# Side-chain substitutions in a minibinder for CpcS/CpeS

The target is the chromophore lyase CpcS/CpeS from Cyanobacteriota.

Target sequence: MSEPTFPPADPAAFLALCSGEWMSLRSGFELSSSGDDDWHSSERGTVMVRSAPAEPGELGRLSVEAPGGLTTSLVFEQGGALSIQHGSDLQTGLWRFWPDGSFELILQQTDGLEVQERIWFTRPNLRLRSTTAVDSSGQPVQGSFSTDIRKVSKPAA

Starting binder: NDEEQFLKKVSGIIVHRYLRVAAKQAMKAKKSGEKFKAAPFDDFMKENLDKLKKEGVLKGDFSEDQYKEVKELAEEILKKFMEIFLAKILAN

Folding the sequences together gives this model.
Amino acid sequence: MSEPTFPPADPAAFLALCSGEWMSLRSGFELSSSGDDDWHSSERGTVMVRSAPAEPGELGRLSVEAPGGLTTSLVFEQGGALSIQHGSDLQTGLWRFWPDGSFELILQQTDGLEVQERIWFTRPNLRLRSTTAVDSSGQPVQGSFSTDIRKVSKPAA
Amino acid sequence: NDEEQFLKKVSGIIVHRYLRVAAKQAMKAKKSGEKFKAAPFDDFMKENLDKLKKEGVLKGDFSEDQYKEVKELAEEILKKFMEIFLAKILAN
Repeated sequence: MSEPTFPPADPAAFLALCSGEWMSLRSGFELSSSGDDDWHSSERGTVMVRSAPAEPGELGRLSVEAPGGLTTSLVFEQGGALSIQHGSDLQTGLWRFWPDGSFELILQQTDGLEVQERIWFTRPNLRLRSTTAVDSSGQPVQGSFSTDIRKVSKPAA
Repeated sequence: NDEEQFLKKVSGIIVHRYLRVAAKQAMKAKKSGEKFKAAPFDDFMKENLDKLKKEGVLKGDFSEDQYKEVKELAEEILKKFMEIFLAKILAN
């Protein structure tokens, strides 16, 4: 078994690297053509990401626990299908691992929007996410950037 | 360590501020029919490090090594964000 490398060389290694406790800075933007809603939001939060063993036919599983104990479960199938469970809601989509080492999620929302998110690591402890929501005509209507800094347990003193 | 995590935080803040400006400039250029031209990052970074000092986020001037580390990380982060995000904005 080879030693893990950075950047992750394959999608399974990418998912494994997502595990951890992250402090996230997120900046959101309205991209509508109106211009009147040209606003910026900034949010900060801590999330726990855990990987779970893959079952046959799966690339891997992740669970994301938000403050307050809400958990989102993600199941990545080897063929590119993605399932997301949040409470009783099931959302489906696609994933893709790009040659540049980034991971892409494409999710269909119930409001008719398609959320496209690209995720990559600049360092093992620095994860970046670019998210765009597009409407049914393909027009981008919202965007966001996220910078996730892994909270690292202090080495033994 | 704590300094390393702080420098990552500063890099992220500067990149997010730059991207906010760049996104508005890109949308304005698209609307006006002008070609999008990104503002020089080096000047933006120097200006915003000064702002962070005035805001109390930085306690003093960066050493030459700290400045170099933040600049290199910020430029690396920015390159990918610009490639992915602004391409989507300008393509539509």

All structures here are modeled, and every effect on binding is a prediction rather than a measurement.

## Helix 1 and the target's sheet

K9F, in helix 1 of the binder, is predicted to strengthen binding and becomes the parent. The lysine sits close to target R44, putting two positive charges together. Phenylalanine instead lies against that arginine and target M23 and L25. Relief of the repulsion is a likely reason for the gain, perhaps helped by the nonpolar contact, although binder Q5 loses a hydrogen bond to the backbone of target R150.

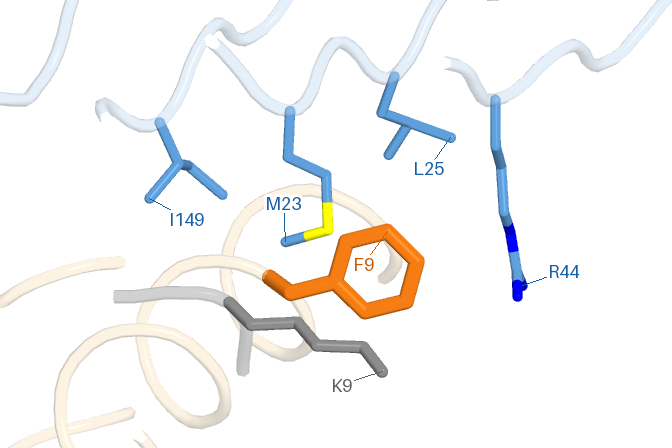
K9F, with the old side chain in gray, the new one in orange, and target M23, L25, R44 and I149 in blue. Each close-up shows one of several predicted models, with close polar atoms joined by dashes; a bond that most other predictions lack is treated as absent in the text.

The calculation strongly disfavors F9L/H16Y/I77F/K80Y, so the parent stays. Binder H16 nestles among target L25, R26, F145 and S146 and hydrogen-bonds to both S27 and T147. Tyrosine gives up both bonds and turns toward target F29 and H40. Binder L9 retains only target L25, while in helix 3, F77 adds target T122 and Y80 loses target L128. The lost histidine bonds are a plausible cause, but the four substitutions cannot be separated.

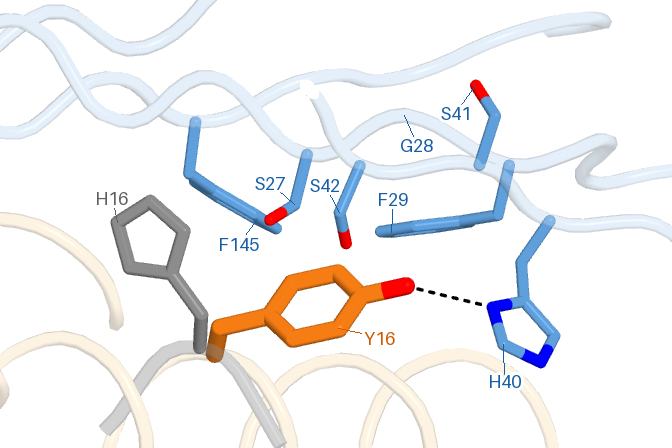
H16Y, shown with target residues including S27, F29, H40 and F145.

## Helix 3 and neighboring positions

F85I leaves predicted binding about the same and is not kept. The phenylalanine touches target F29 and F145, whereas isoleucine reaches only F145, which binder I84 now also contacts. A smaller hydrophobic side chain appears sufficient here.

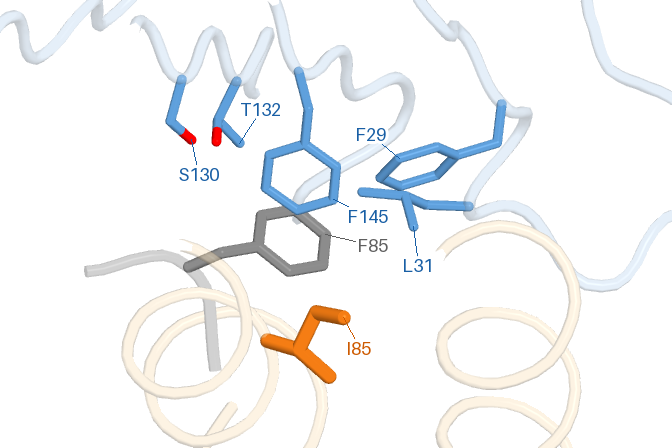
F85I among target F29, L31, S130, T132 and F145.

The calculation is also indifferent to K88R, near the end of helix 3, and lysine stays. Arginine remains against target T132 but lacks the hydrogen bond to target Q116, suggesting that this bond contributes little.

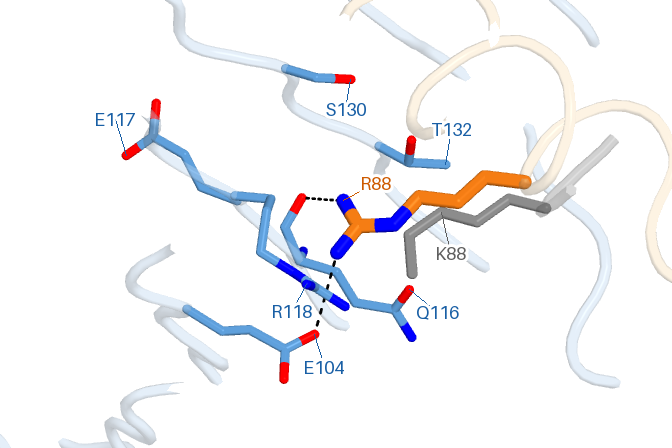
K88R beside target residues including Q116, R118 and T132.

I77Q is favored by the calculation and joins K9F in the parent. Glutamine rests on target L126 and L128 just as isoleucine does, and binder E76 loses contacts with target T122 and R123, so the immediate comparison does not explain the gain. Later models of this design's descendants show Q77 hydrogen-bonding to target T147. An amide that can reach a hydroxyl beside the leucines may therefore be useful, though that remains tentative.

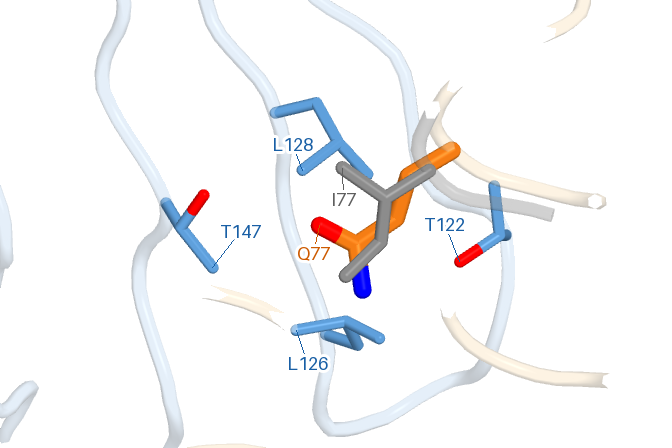
I77Q with target T122, L126, L128 and T147.

K8R/I13V/H16N/E69K is predicted to weaken binding and is set aside. Binder N16 preserves the hydrogen bonds to target S27 and T147, but loses the ring's contacts with L25, R26, F145 and S146. In helix 3, E69K replaces a salt bridge to target R123 with a like-charge pairing. Binder R8 loses target L126, while position 13 only grazes the target with either residue. Reduced packing at 16 and repulsion at 69 are both reasonable suspects.

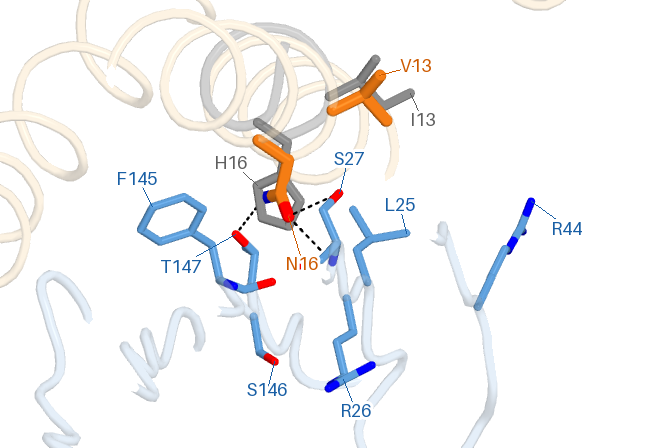
H16N and I13V, with target residues including L25, S27, R44, F145 and T147.

## Around target W120 and R123

The calculation favors A23T/S63T/F81L/L86I, and all four substitutions pass into the parent. Binder F81 spreads across target W120, L128, R129, S130 and F145, while leucine touches only the two aromatics. Nearby, binder F85 gains target S144 and loses L31. Position 23 meets target F29 before and after, and positions 63 and 86 have no consistent target contact. Leucine may fit more comfortably against the sheet, but the contacts offer no clear explanation and no single substitution can take the credit.

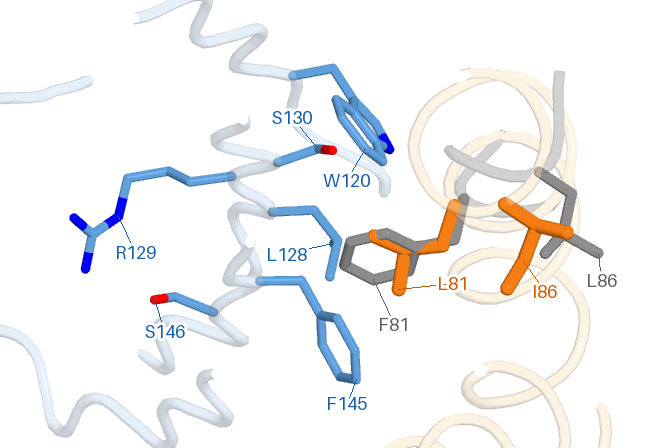
F81L and L86I, with target residues including W120, L128, S130 and F145.

Predicted binding is much weaker with G12Y/K30E/L81Y/I84K, which is dropped. Binder G12 lies just within reach of target L25 and T147. Tyrosine there puts a large ring against target L126, T147 and I149, while binder K8 loses its contacts with target N125 and L126. Binder Y81 adds more bulk, along with hydrogen bonds to the target backbone at R129 and S146.

Binder K84 forms a salt bridge with target D100 but also approaches the positive R118, and K30E removes a hydrogen bond to target Q139. Crowding and charge repulsion could each outweigh the new interactions.

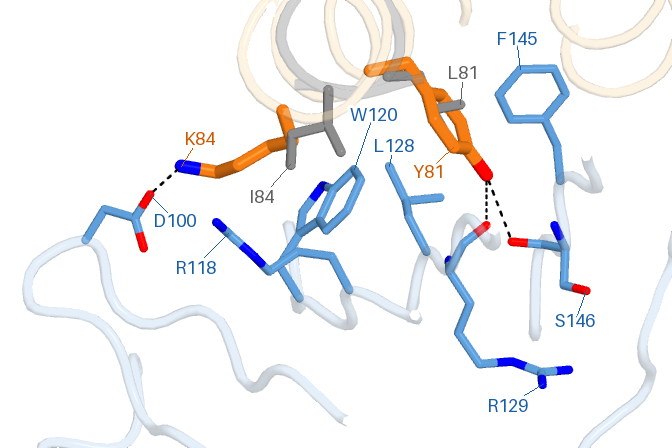
L81Y and I84K, with target residues including D100, R118, W120, R129 and S146.

E76D makes no appreciable difference to predicted binding, so glutamate remains. The shorter acid still touches target T122 and pairs with target R123, although binder E69 loses its own salt bridge to that arginine. The exact arrangement of acids here seems adaptable.

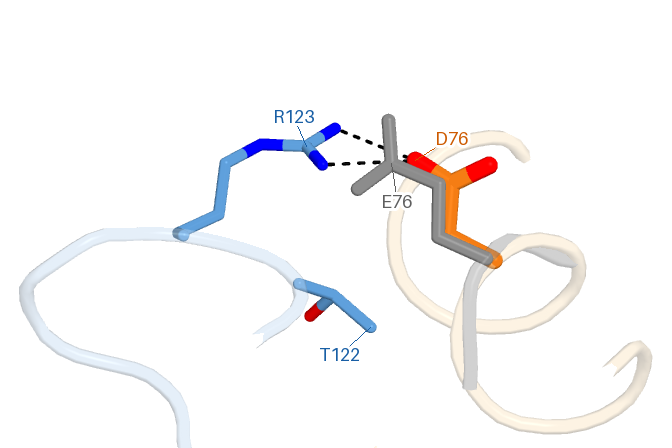
E76D next to target T122 and R123.

## The center and rim of the interface

H16K/M27V/L81F/K88H is disfavored, leaving the parent unchanged. Binder K16 hydrogen-bonds to target S42 instead of S27 and T147, and keeps only F145 of the histidine's packing partners. Binder V27 scarcely reaches target L31, H88 loses the bond to target Q116, and F81 recovers its broad footprint. This is another unfavorable variant that replaces H16, which suggests the histidine matters, although it is never changed alone.

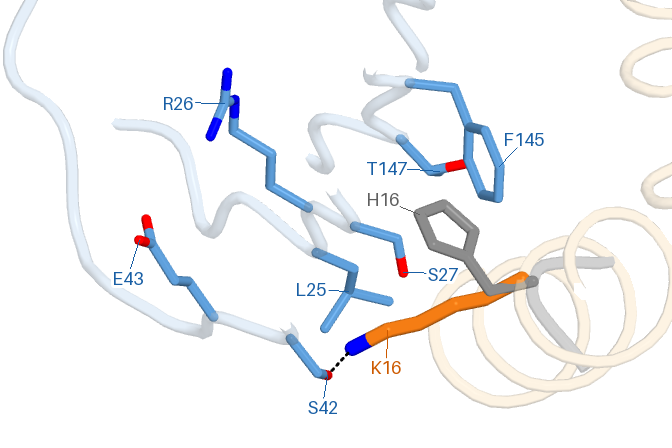
H16K among target residues including L25, S27, S42, F145 and T147.

K8F, early in helix 1, is neither favored nor disfavored and is not retained. The ring keeps the lysine's contacts with target N125, L126 and I149 and adds R123. Lysine's methylene chain may already supply what this patch needs.

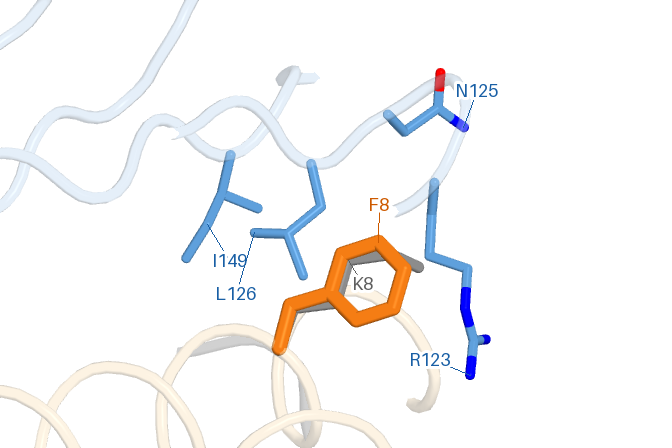
K8F with target R123, N125, L126 and I149.

With K8R/K24R/K88S/I89V, predicted binding again holds level and the parent stands. Binder R8 keeps the same partners, and V89 still meets target L31. Position 24 trades contact with target D38 for a salt bridge to D37, and position 88 trades a hydrogen bond to target Q116 for one to T132. These outer positions look tolerant, though opposing effects could cancel.

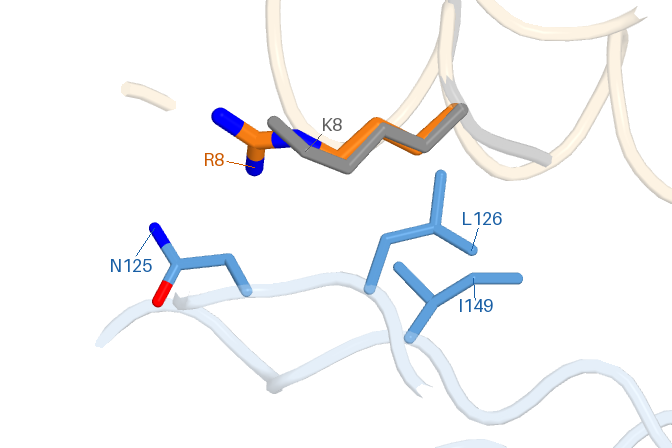
K8R beside target N125, L126 and I149.

F9E/R20N/K80I/I84Q comes out about even in the calculation and is not carried forward. Binder E9 forms a salt bridge with target R44, consistent with the idea that position 9 needs to avoid positive charge more than it needs a ring. Binder N20 keeps the hydrogen bond to target H40. Binder I80 gives up the salt bridge to target D100 but gains L128, and binder Q84 loses target R118. Both still touch target W120, while binder L81 exchanges that contact for target L128.

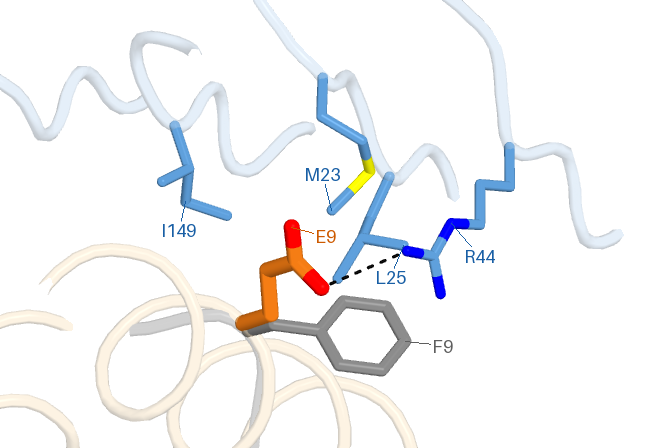
F9E with target M23, L25, R44 and I149.

I84L has little predicted effect, and isoleucine stays. Leucine keeps target R118, loses W120, and gains contact and a backbone hydrogen bond with S130. The two isomers seem to find comparably good seats on the sheet.

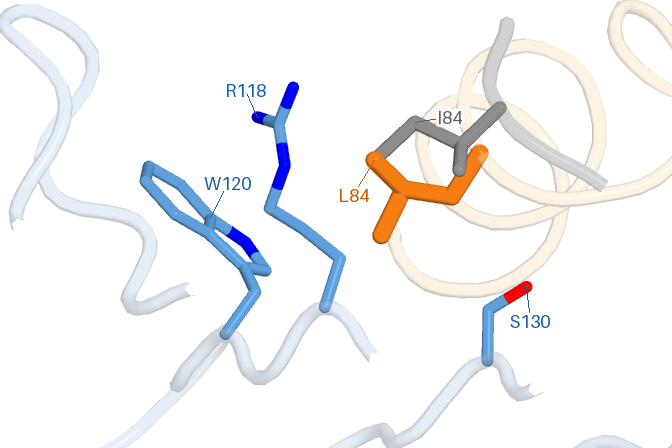
I84L near target R118, W120 and S130.

R20H/E76S/Q77T/L81F is predicted to weaken binding and is not adopted. Serine at 76 cannot make the salt bridge to target R123. The shorter threonine at 77 keeps target L128 but loses L126 and the hydrogen bond to T147. Binder H20 touches target F29 and H40 without the arginine's hydrogen bond, and binder F81 again covers more of the sheet than leucine. The lost polar interactions, the added bulk at 81, or both may be responsible.

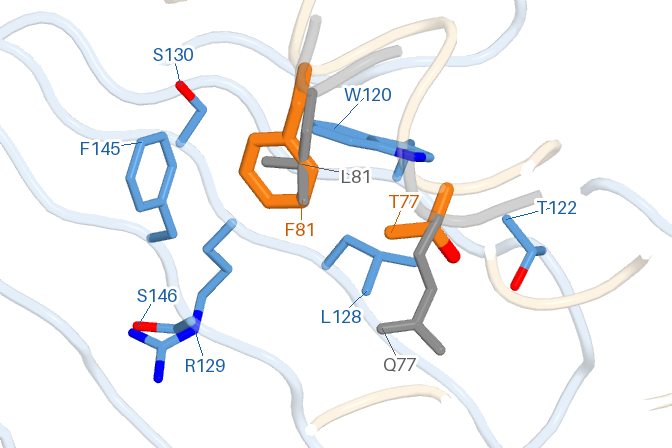
L81F and Q77T, with target residues including W120, T122, L128 and F145.

## What the target wants from a binder

The best design carries K9F/A23T/S63T/I77Q/F81L/L86I. The calculation favors it over the start by a wide margin and models its interface with confidence.

Final binder: NDEEQFLKFVSGIIVHRYLRVATKQAMKAKKSGEKFKAAPFDDFMKENLDKLKKEGVLKGDFTEDQYKEVKELAEEQLKKLMEIFIAKILAN

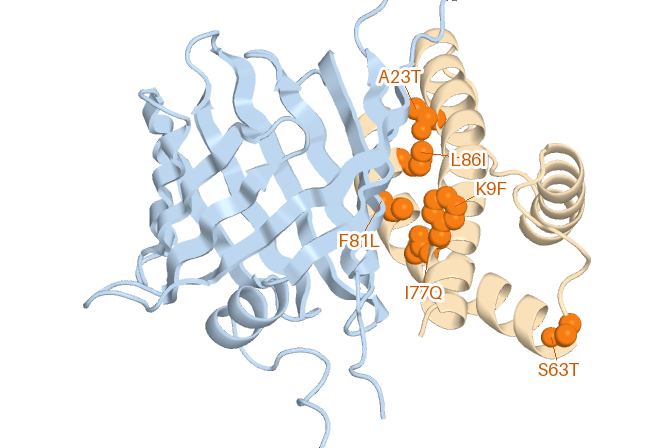
The final complex, with the target in pale blue, the binder in pale orange, and side chains that differ from the start as orange spheres.

On binder helix 1, the predictions favor a residue without positive charge at 9, opposite target R44. Phenylalanine helps on its own, and glutamate is tolerated in combination. They also favor keeping H16, which combines ring packing with hydrogen bonds to target S27 and T147.

On helix 3, they favor glutamine over isoleucine at 77, beside target L126, L128 and T147. Hydrophobic side chains at 81, 84 and 85, together with binder L19, cover target W120 and F145. Leucine appears preferable to an aromatic at 81, although that evidence comes entirely from combined substitutions. Acids at 69, 72 and 76 complement target R123, and binder positions 8, 84, 85 and 88 each accept an alternative with little predicted change.

The predictions argue against lysine facing target R44. Less directly, they argue against positive charge near target R118 or R123, replacement of binder H16, and large rings at binder positions 12 and 81, even where those rings add contacts.